The target is the catalytic domain of subunit A of DNA topoisomerase 6, a type 2 topoisomerase from the archaeon Saccharolobus shibatae. The site is a largely hydrophobic surface formed by helices and neighbouring loops.

Target sequence: EARRKAANILRDKFLNLVEQLKKGEPLVMEIPMRTLSNAIYDEKRKLLLLGEKKLRRNFLDLNEAKRFMQTVLMASIIYDALVSDEYPTIRDLYYRGKHSLLLKSIEGNKIVSEENTWDEQKESDSVIVDIEVFTSLLREEMLILSKEKGK

Starting minibinder, 78 residues: MNKKELAYAIAAASPLPGIGILLKFGDYSYEEKKEIIDKGHDLIMKELNKNPKYSKYGKQAAEFLKKYLYKKIEEENQ

Folding the sequences together gives this model.
Amino acid sequence: EARRKAANILRDKFLNLVEQLKKGEPLVMEIPMRTLSNAIYDEKRKLLLLGEKKLRRNFLDLNEAKRFMQTVLMASIIYDALVSDEYPTIRDLYYRGKHSLLLKSIEGNKIVSEENTWDEQKESDSVIVDIEVFTSLLREEMLILSKEKGK
Amino acid sequence: MNKKELAYAIAAASPLPGIGILLKFGDYSYEEKKEIIDKGHDLIMKELNKNPKYSKYGKQAAEFLKKYLYKKIEEENQ
């Protein structure tokens, strides 16, 4: 059914990243850019589509490393909801993924530090948008409700 | 190292939890999971070696996370 199809598409997209790693290659997500300069008008469909320009989120790039983890985490949470017959809001997804990233010790090679997966709703919202574009699944197809029920 | 440098170095190791999450999507054997974690860890360590400013704390975080992931997949295998 449509729910299982969406779950399979999501899973397959992220599993392809593992295949890159098995080859000894860095993990790179190529995400179509959502800018007007990358928009292409499809006269047949009367729609704006995304062109060939892509963001590359490389897990080894310090500026992208956390975003890579955030994206995989959010995808995992969305997948779990899909297979569990749940209809989370974007606020629910934010809180399900919000946790301390690392706890480390400064003594004896344990570093005590708190770094959250994300701190603001805007961060996780942007991650959800990246997933939509990366998978070509609409938020509705992933059964994600708006920020607040009844709005 | 100040709090921002420490947090940045820890973030550099954050792809390892991401790799651990990715393994949940597939039907990998224990040996396959360990190999994938090792390859990800090796690539992260090579990248950290290129930037000695953050390498010490980033390496410590990467080693901790690798051991954590080993423990998790070992528990699942039992």

All structures and effects on binding described here are computed, not measured.

At the start, the binder's first helix sets Ile21, Leu22 and Phe25 against a target patch that includes Phe14, Val18, Val72 and Tyr79. Its second helix meets target Leu21, Lys22, Phe59 and Leu60. Each trial mutates the working design, meaning the best binder so far.

What happens with Pro15→Leu and Ile19→Trp, both in the first helix? The proline touches target Phe59, Ala65 and Phe68, and the isoleucine touches Leu21 and Phe59. The modelled interaction stays about the same, so neither mutation is kept. The leucine loses target Phe68 while the tryptophan adds Leu27, so the extra bulk may simply trade one contact for another.

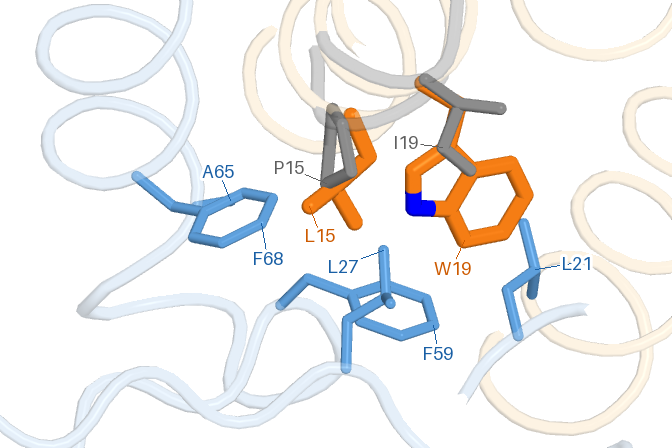
Pro15→Leu and Ile19→Trp near target Leu21, Leu27, Phe59, Ala65 and Phe68, with old side chains gray, new ones orange and target residues blue. Dashes in these pictures mark polar contacts in a single prediction; the text follows the consensus of the predictions, so the two can differ.

How does the binder respond to Ile10→Lys with Ile44→Val? Ile10, in the first helix, only grazes target Ser113, while Ile44, in the second, rests on Phe59. The prediction hardly moves, and the pair is dropped. The lysine meets target Leu103, hydrogen-bonds to Ser113 and forms a salt bridge with Glu115, but the valine loses Phe59. These effects may cancel.

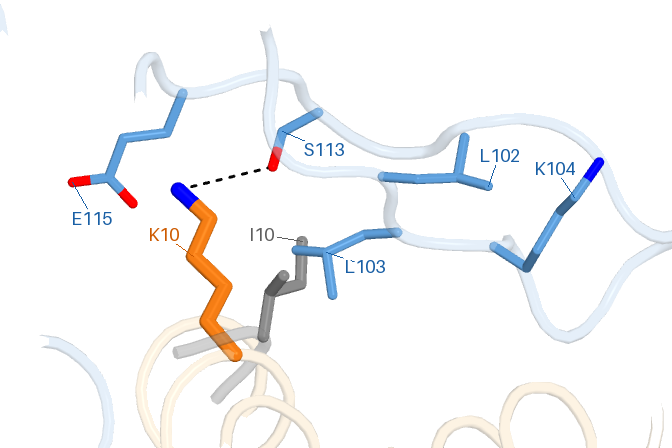
Ile10→Lys beside target Leu103, Ser113 and Glu115.

What does Tyr8→Ile do, where the first helix lays a tyrosine against target Leu62? The modelled interaction is essentially unchanged, and the tyrosine stays. The shorter isoleucine scarcely reaches Leu62, which suggests that this ring contact contributes little.

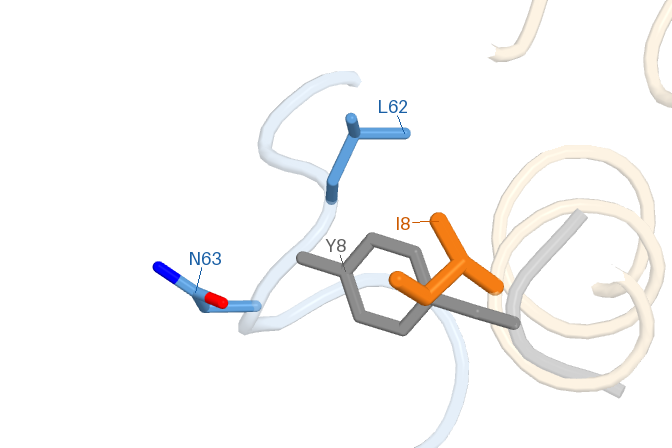
Tyr8→Ile next to target Leu62 and Asn63.

What follows from Leu43→Met in the second helix, where the leucine sits against target Phe59 and Leu60? The modelled interaction gets stronger, and Met43 enters the working design. Methionine keeps both contacts and also reaches target Leu21, Gly24 and Glu25. Its longer, unbranched side chain probably spans the space between the two target loops more easily.

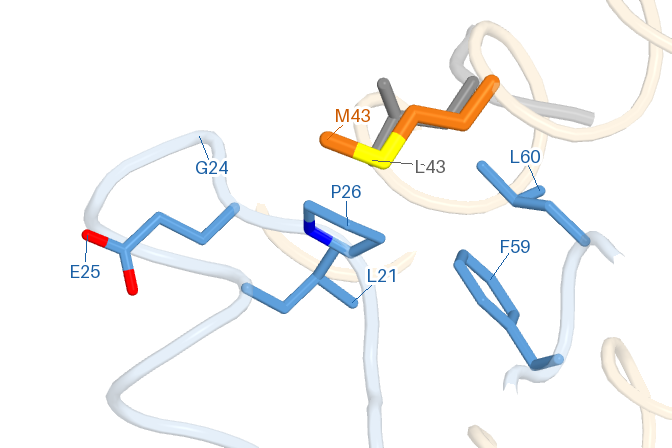
Leu43→Met among target Leu21, Gly24, Glu25, Phe59 and Leu60.

What comes of Ser14→Phe with Gln78→Glu? The serine, in the first helix, touches target Met69, and the terminal glutamine has no lasting contact. Predicted binding is about level, so both are set aside. The phenylalanine spreads over target Lys66, Met69, Leu101 and Glu115, while the glutamate finds no steady partner. Covering charged residues with a nonpolar ring may offset the added packing.

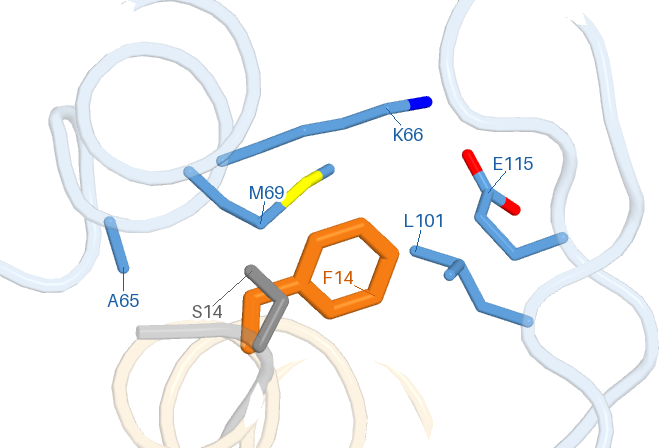
Ser14→Phe with target Lys66, Met69, Leu101 and Glu115.

How do Pro15→Met and Ile44→Trp fare together? Both original residues touch target Phe59, and the proline also touches Ala65. There is no real change in the modelled interaction, and the working design stands. The methionine holds only Phe59, and the tryptophan shifts to target Leu60 and Leu62. Larger hydrophobic groups seem to rearrange the packing here without improving it.

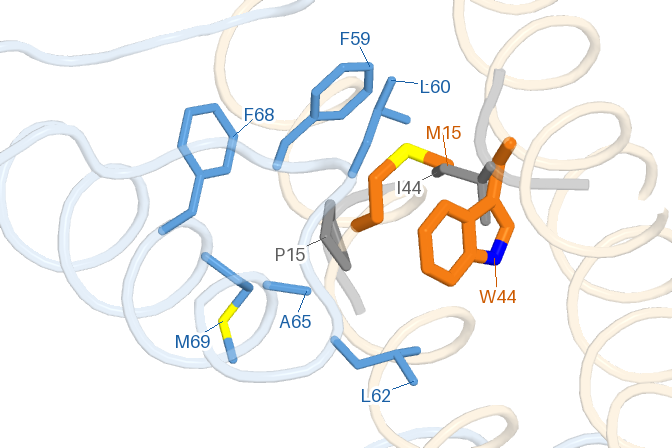
Pro15→Met and Ile44→Trp around target Phe59, Leu60, Leu62 and Ala65.

What about Gly18→Thr with Ile19→Val, neighbours in the first helix? The glycine brushes target Met69 and Val72, and the isoleucine contacts Leu21, Leu27 and Phe59. The modelled interaction gets slightly stronger, and both mutations are carried forward. The threonine settles against target Phe68 and Val72, while the smaller valine retains Leu21. Filling the space left by glycine is a plausible cause, but the trial does not separate the two mutations.

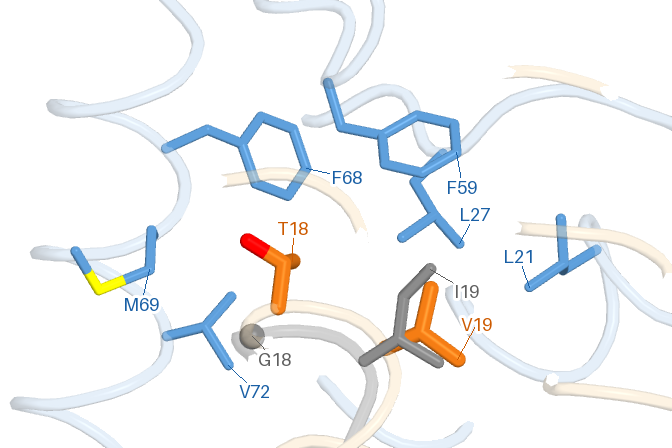
Gly18→Thr and Ile19→Val facing target Leu21, Phe59, Phe68 and Val72.

What is the effect of Gly26→Tyr, in the loop after the first helix, where the glycine lightly touches target Leu15? The modelled interaction gets weaker, so the glycine remains. The tyrosine does lie against Leu15, but binder Leu22 loses target Leu17, and binder Phe25 loses a backbone hydrogen bond to target Arg11. Glycine may allow a turn that seats these neighbours well.

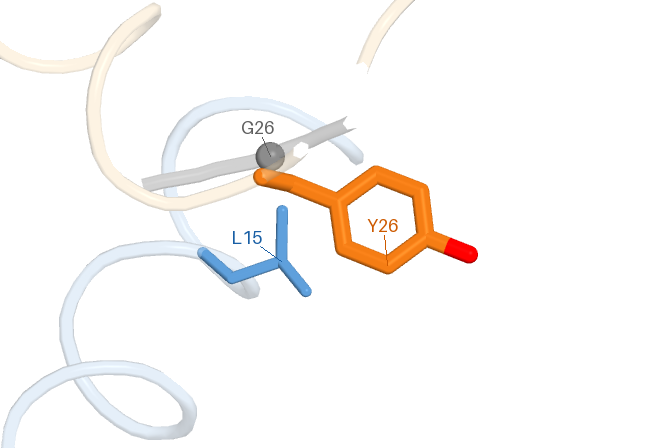
Gly26→Tyr beside target Leu15.

What happens when Pro15→Gln is paired with Lys39→Leu? The proline contacts target Phe59 and Ala65. The lysine, in the second helix, lies along target Leu21 and Lys22 and hydrogen-bonds to the latter's backbone. This pair makes the modelled interaction stronger and joins the working design. The glutamine keeps the proline's contacts and adds a hydrogen bond to the Phe59 backbone, whereas the leucine only skims Leu21 and Lys22. The new bond, which the leucine and methionine side chains tried at position 15 cannot make, may explain the gain, though neither mutation is tested alone.

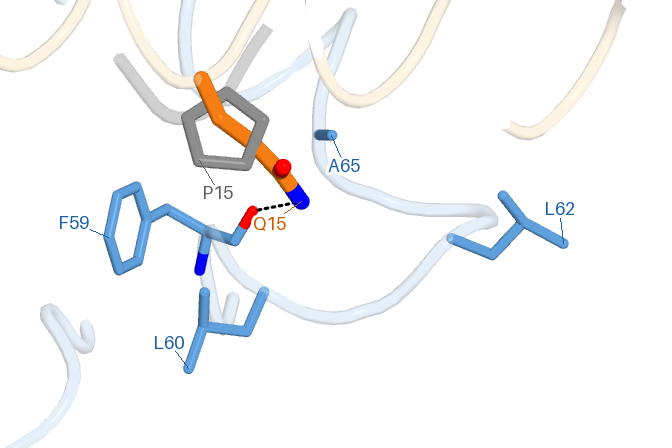
Pro15→Gln near target Phe59, Leu60, Leu62 and Ala65.

Where do Ser14→Tyr and Ile21→Thr lead? Both positions lie in the first helix, with the serine against target Ala65 and Met69 and the isoleucine against Val72 and Leu73. The modelled interaction is roughly as strong as before, and neither mutation is taken up. The tyrosine adds target Lys66 and Leu101 and hydrogen-bonds to Glu115, while the smaller threonine keeps Val72 but gives up Leu73. The two changes may offset each other, or each may matter little.

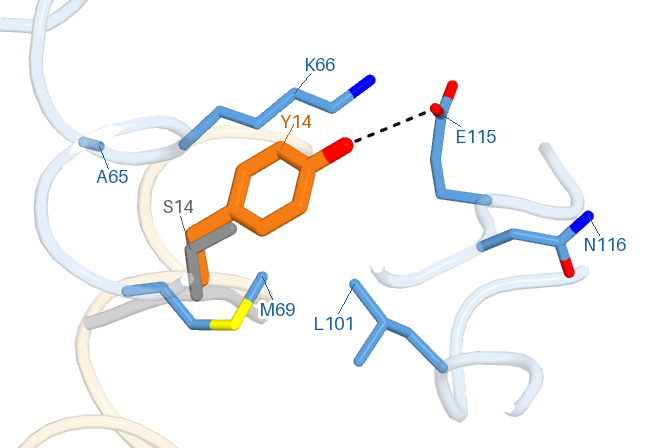
Ser14→Tyr among target Ala65, Lys66, Met69, Leu101 and Glu115.

What does Leu39→Asp do, where the leucine lightly contacts target Leu21 and Lys22? The modelled interaction holds steady, and Leu39 is retained. Aspartate is just as loosely engaged and forms no salt bridge with Lys22. That such different residues perform alike suggests that leucine's hydrophobicity counts for little here.

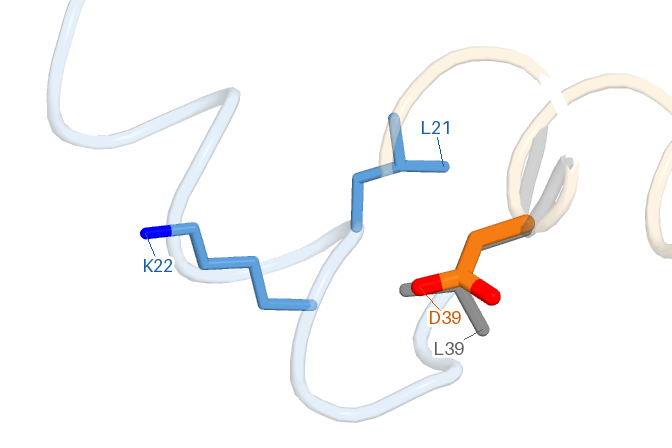
Leu39→Asp opposite target Leu21 and Lys22.

What does Glu47→Asn bring, where the second helix leans a glutamate on target Leu60? Predicted binding is much as before, and the mutation is not adopted. Asparagine keeps the contact and hydrogen-bonds to the Leu60 backbone. That bond may only repay the cost of displacing water.

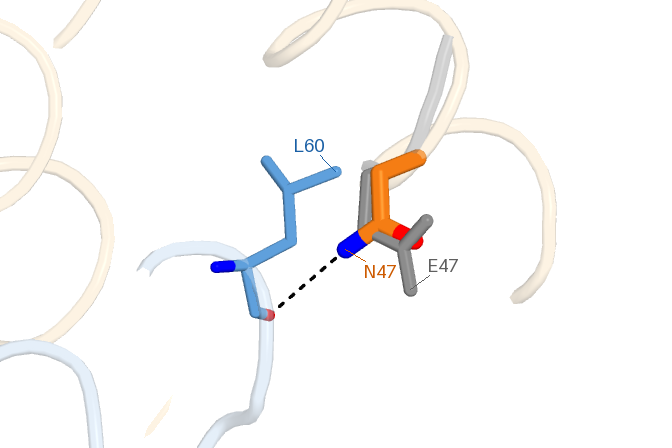
Glu47→Asn against target Leu60.

How does Val19→Ile with Met43→Gln turn out? The valine touches target Leu21 and Phe59, and the methionine touches these along with Gly24 and Leu60. The modelled interaction is about equal, leaving the working design as it is. The isoleucine contacts only Phe59. The glutamine rests on Leu21 and Leu60 and hydrogen-bonds to the backbone of target Gly24 and Glu25. Also long and unbranched, it may replace some of methionine's packing with polar contacts.

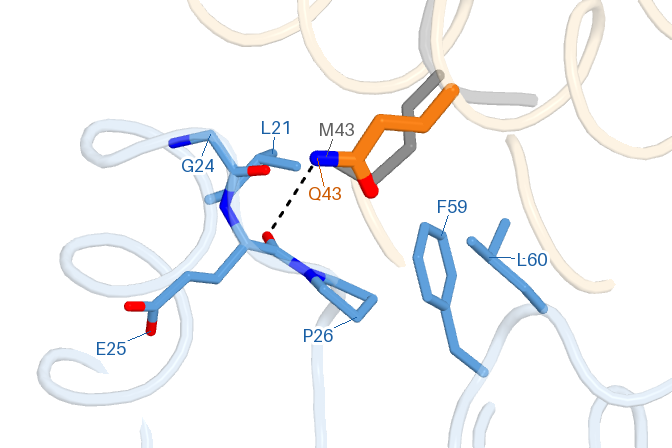
Met43→Gln among target Leu21, Gly24, Glu25, Phe59 and Leu60.

What changes with Ala7→Phe, early in the first helix, where the alanine just reaches target Leu62? The prediction shows no clear difference, so the alanine stays. The ring covers target Leu62 and Asn63, but binder Thr18 and Met43 both lose target Phe59. A gain at the rim may be balanced by looser packing at the centre.

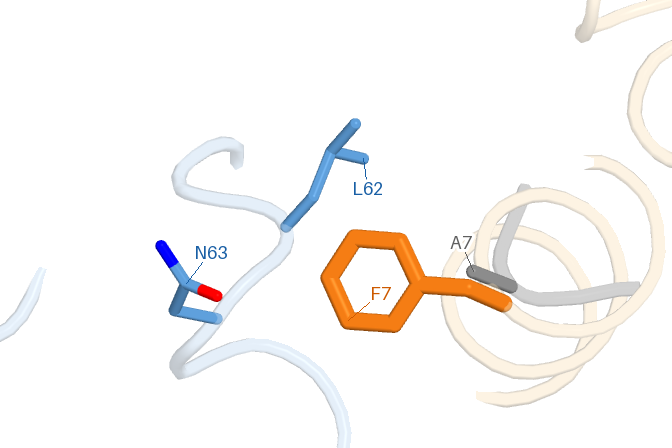
Ala7→Phe next to target Leu62 and Asn63.

What results from Leu65→Gly in the third helix, where the leucine meets target Leu102? The modelled interaction is little altered, and the leucine is kept. Glycine makes no lasting contact with the target, so this peripheral packing appears to add little.

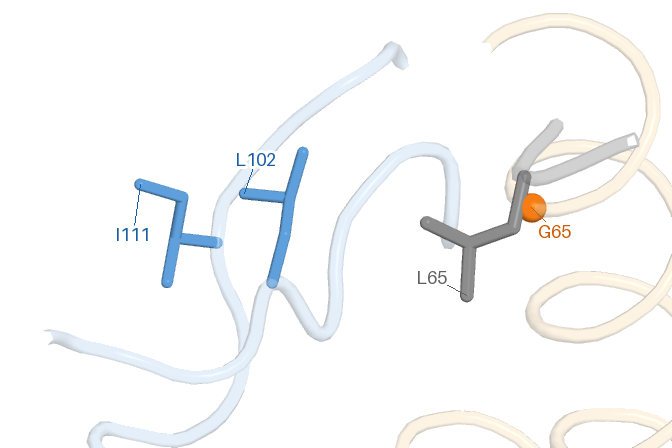
Leu65→Gly near target Leu102 and Ile111.

How does Ala13→Tyr play out, where the first helix places an alanine against target Leu103? The modelled interaction becomes weaker, and the mutation is discarded. The tyrosine contacts target Leu102 and Leu103 and hydrogen-bonds to the Leu102 backbone. However, binder Ile10, Ser14 and Thr18 lose target Glu115, Met69 and Phe59, respectively. The large ring may nudge the helix out of place.

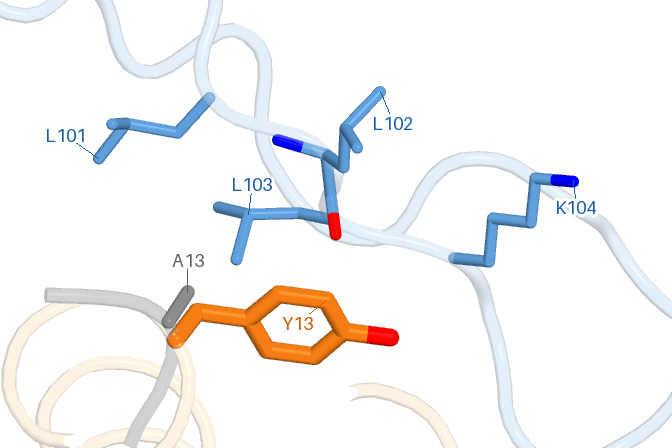
Ala13→Tyr beside target Leu101, Leu102, Leu103 and Lys104.

The best design overall carries Pro15→Gln, Gly18→Thr, Ile19→Val, Lys39→Leu and Leu43→Met. Its modelled interaction is far stronger than that of the starting binder, and its interface is predicted with confidence.

Final sequence: MNKKELAYAIAAASQLPTVGILLKFGDYSYEEKKEIIDLGHDMIMKELNKNPKYSKYGKQAAEFLKKYLYKKIEEENQ

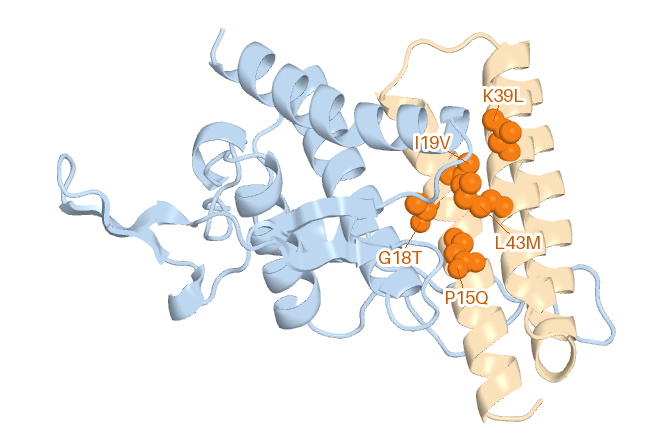
The whole final complex, with the target pale blue, the binder pale orange and the side chains that differ from the start as orange spheres.

The predictions favor a binder whose first helix keeps hydrophobic Ile21, Leu22 and Phe25 on the target patch around Phe14, Val72 and Tyr79, although threonine at binder position 21 is tolerated in a paired trial. The gains cluster around target Phe59. The clearest is a long, unbranched side chain at binder position 43, where methionine reaches toward target Gly24. Glutamine at binder position 15, bonding to the target backbone, and compact threonine and valine at 18 and 19 are also favored, with the caution that each arrives as part of a pair.

The predictions argue against tyrosine at binder positions 13 and 26, where small alanine and glycine do better. Extra aromatic bulk at positions 7, 14 and 44 brings no evident benefit. On this target, a new contact seems most useful when it fills available space near the centre of the site and leaves the first helix well seated.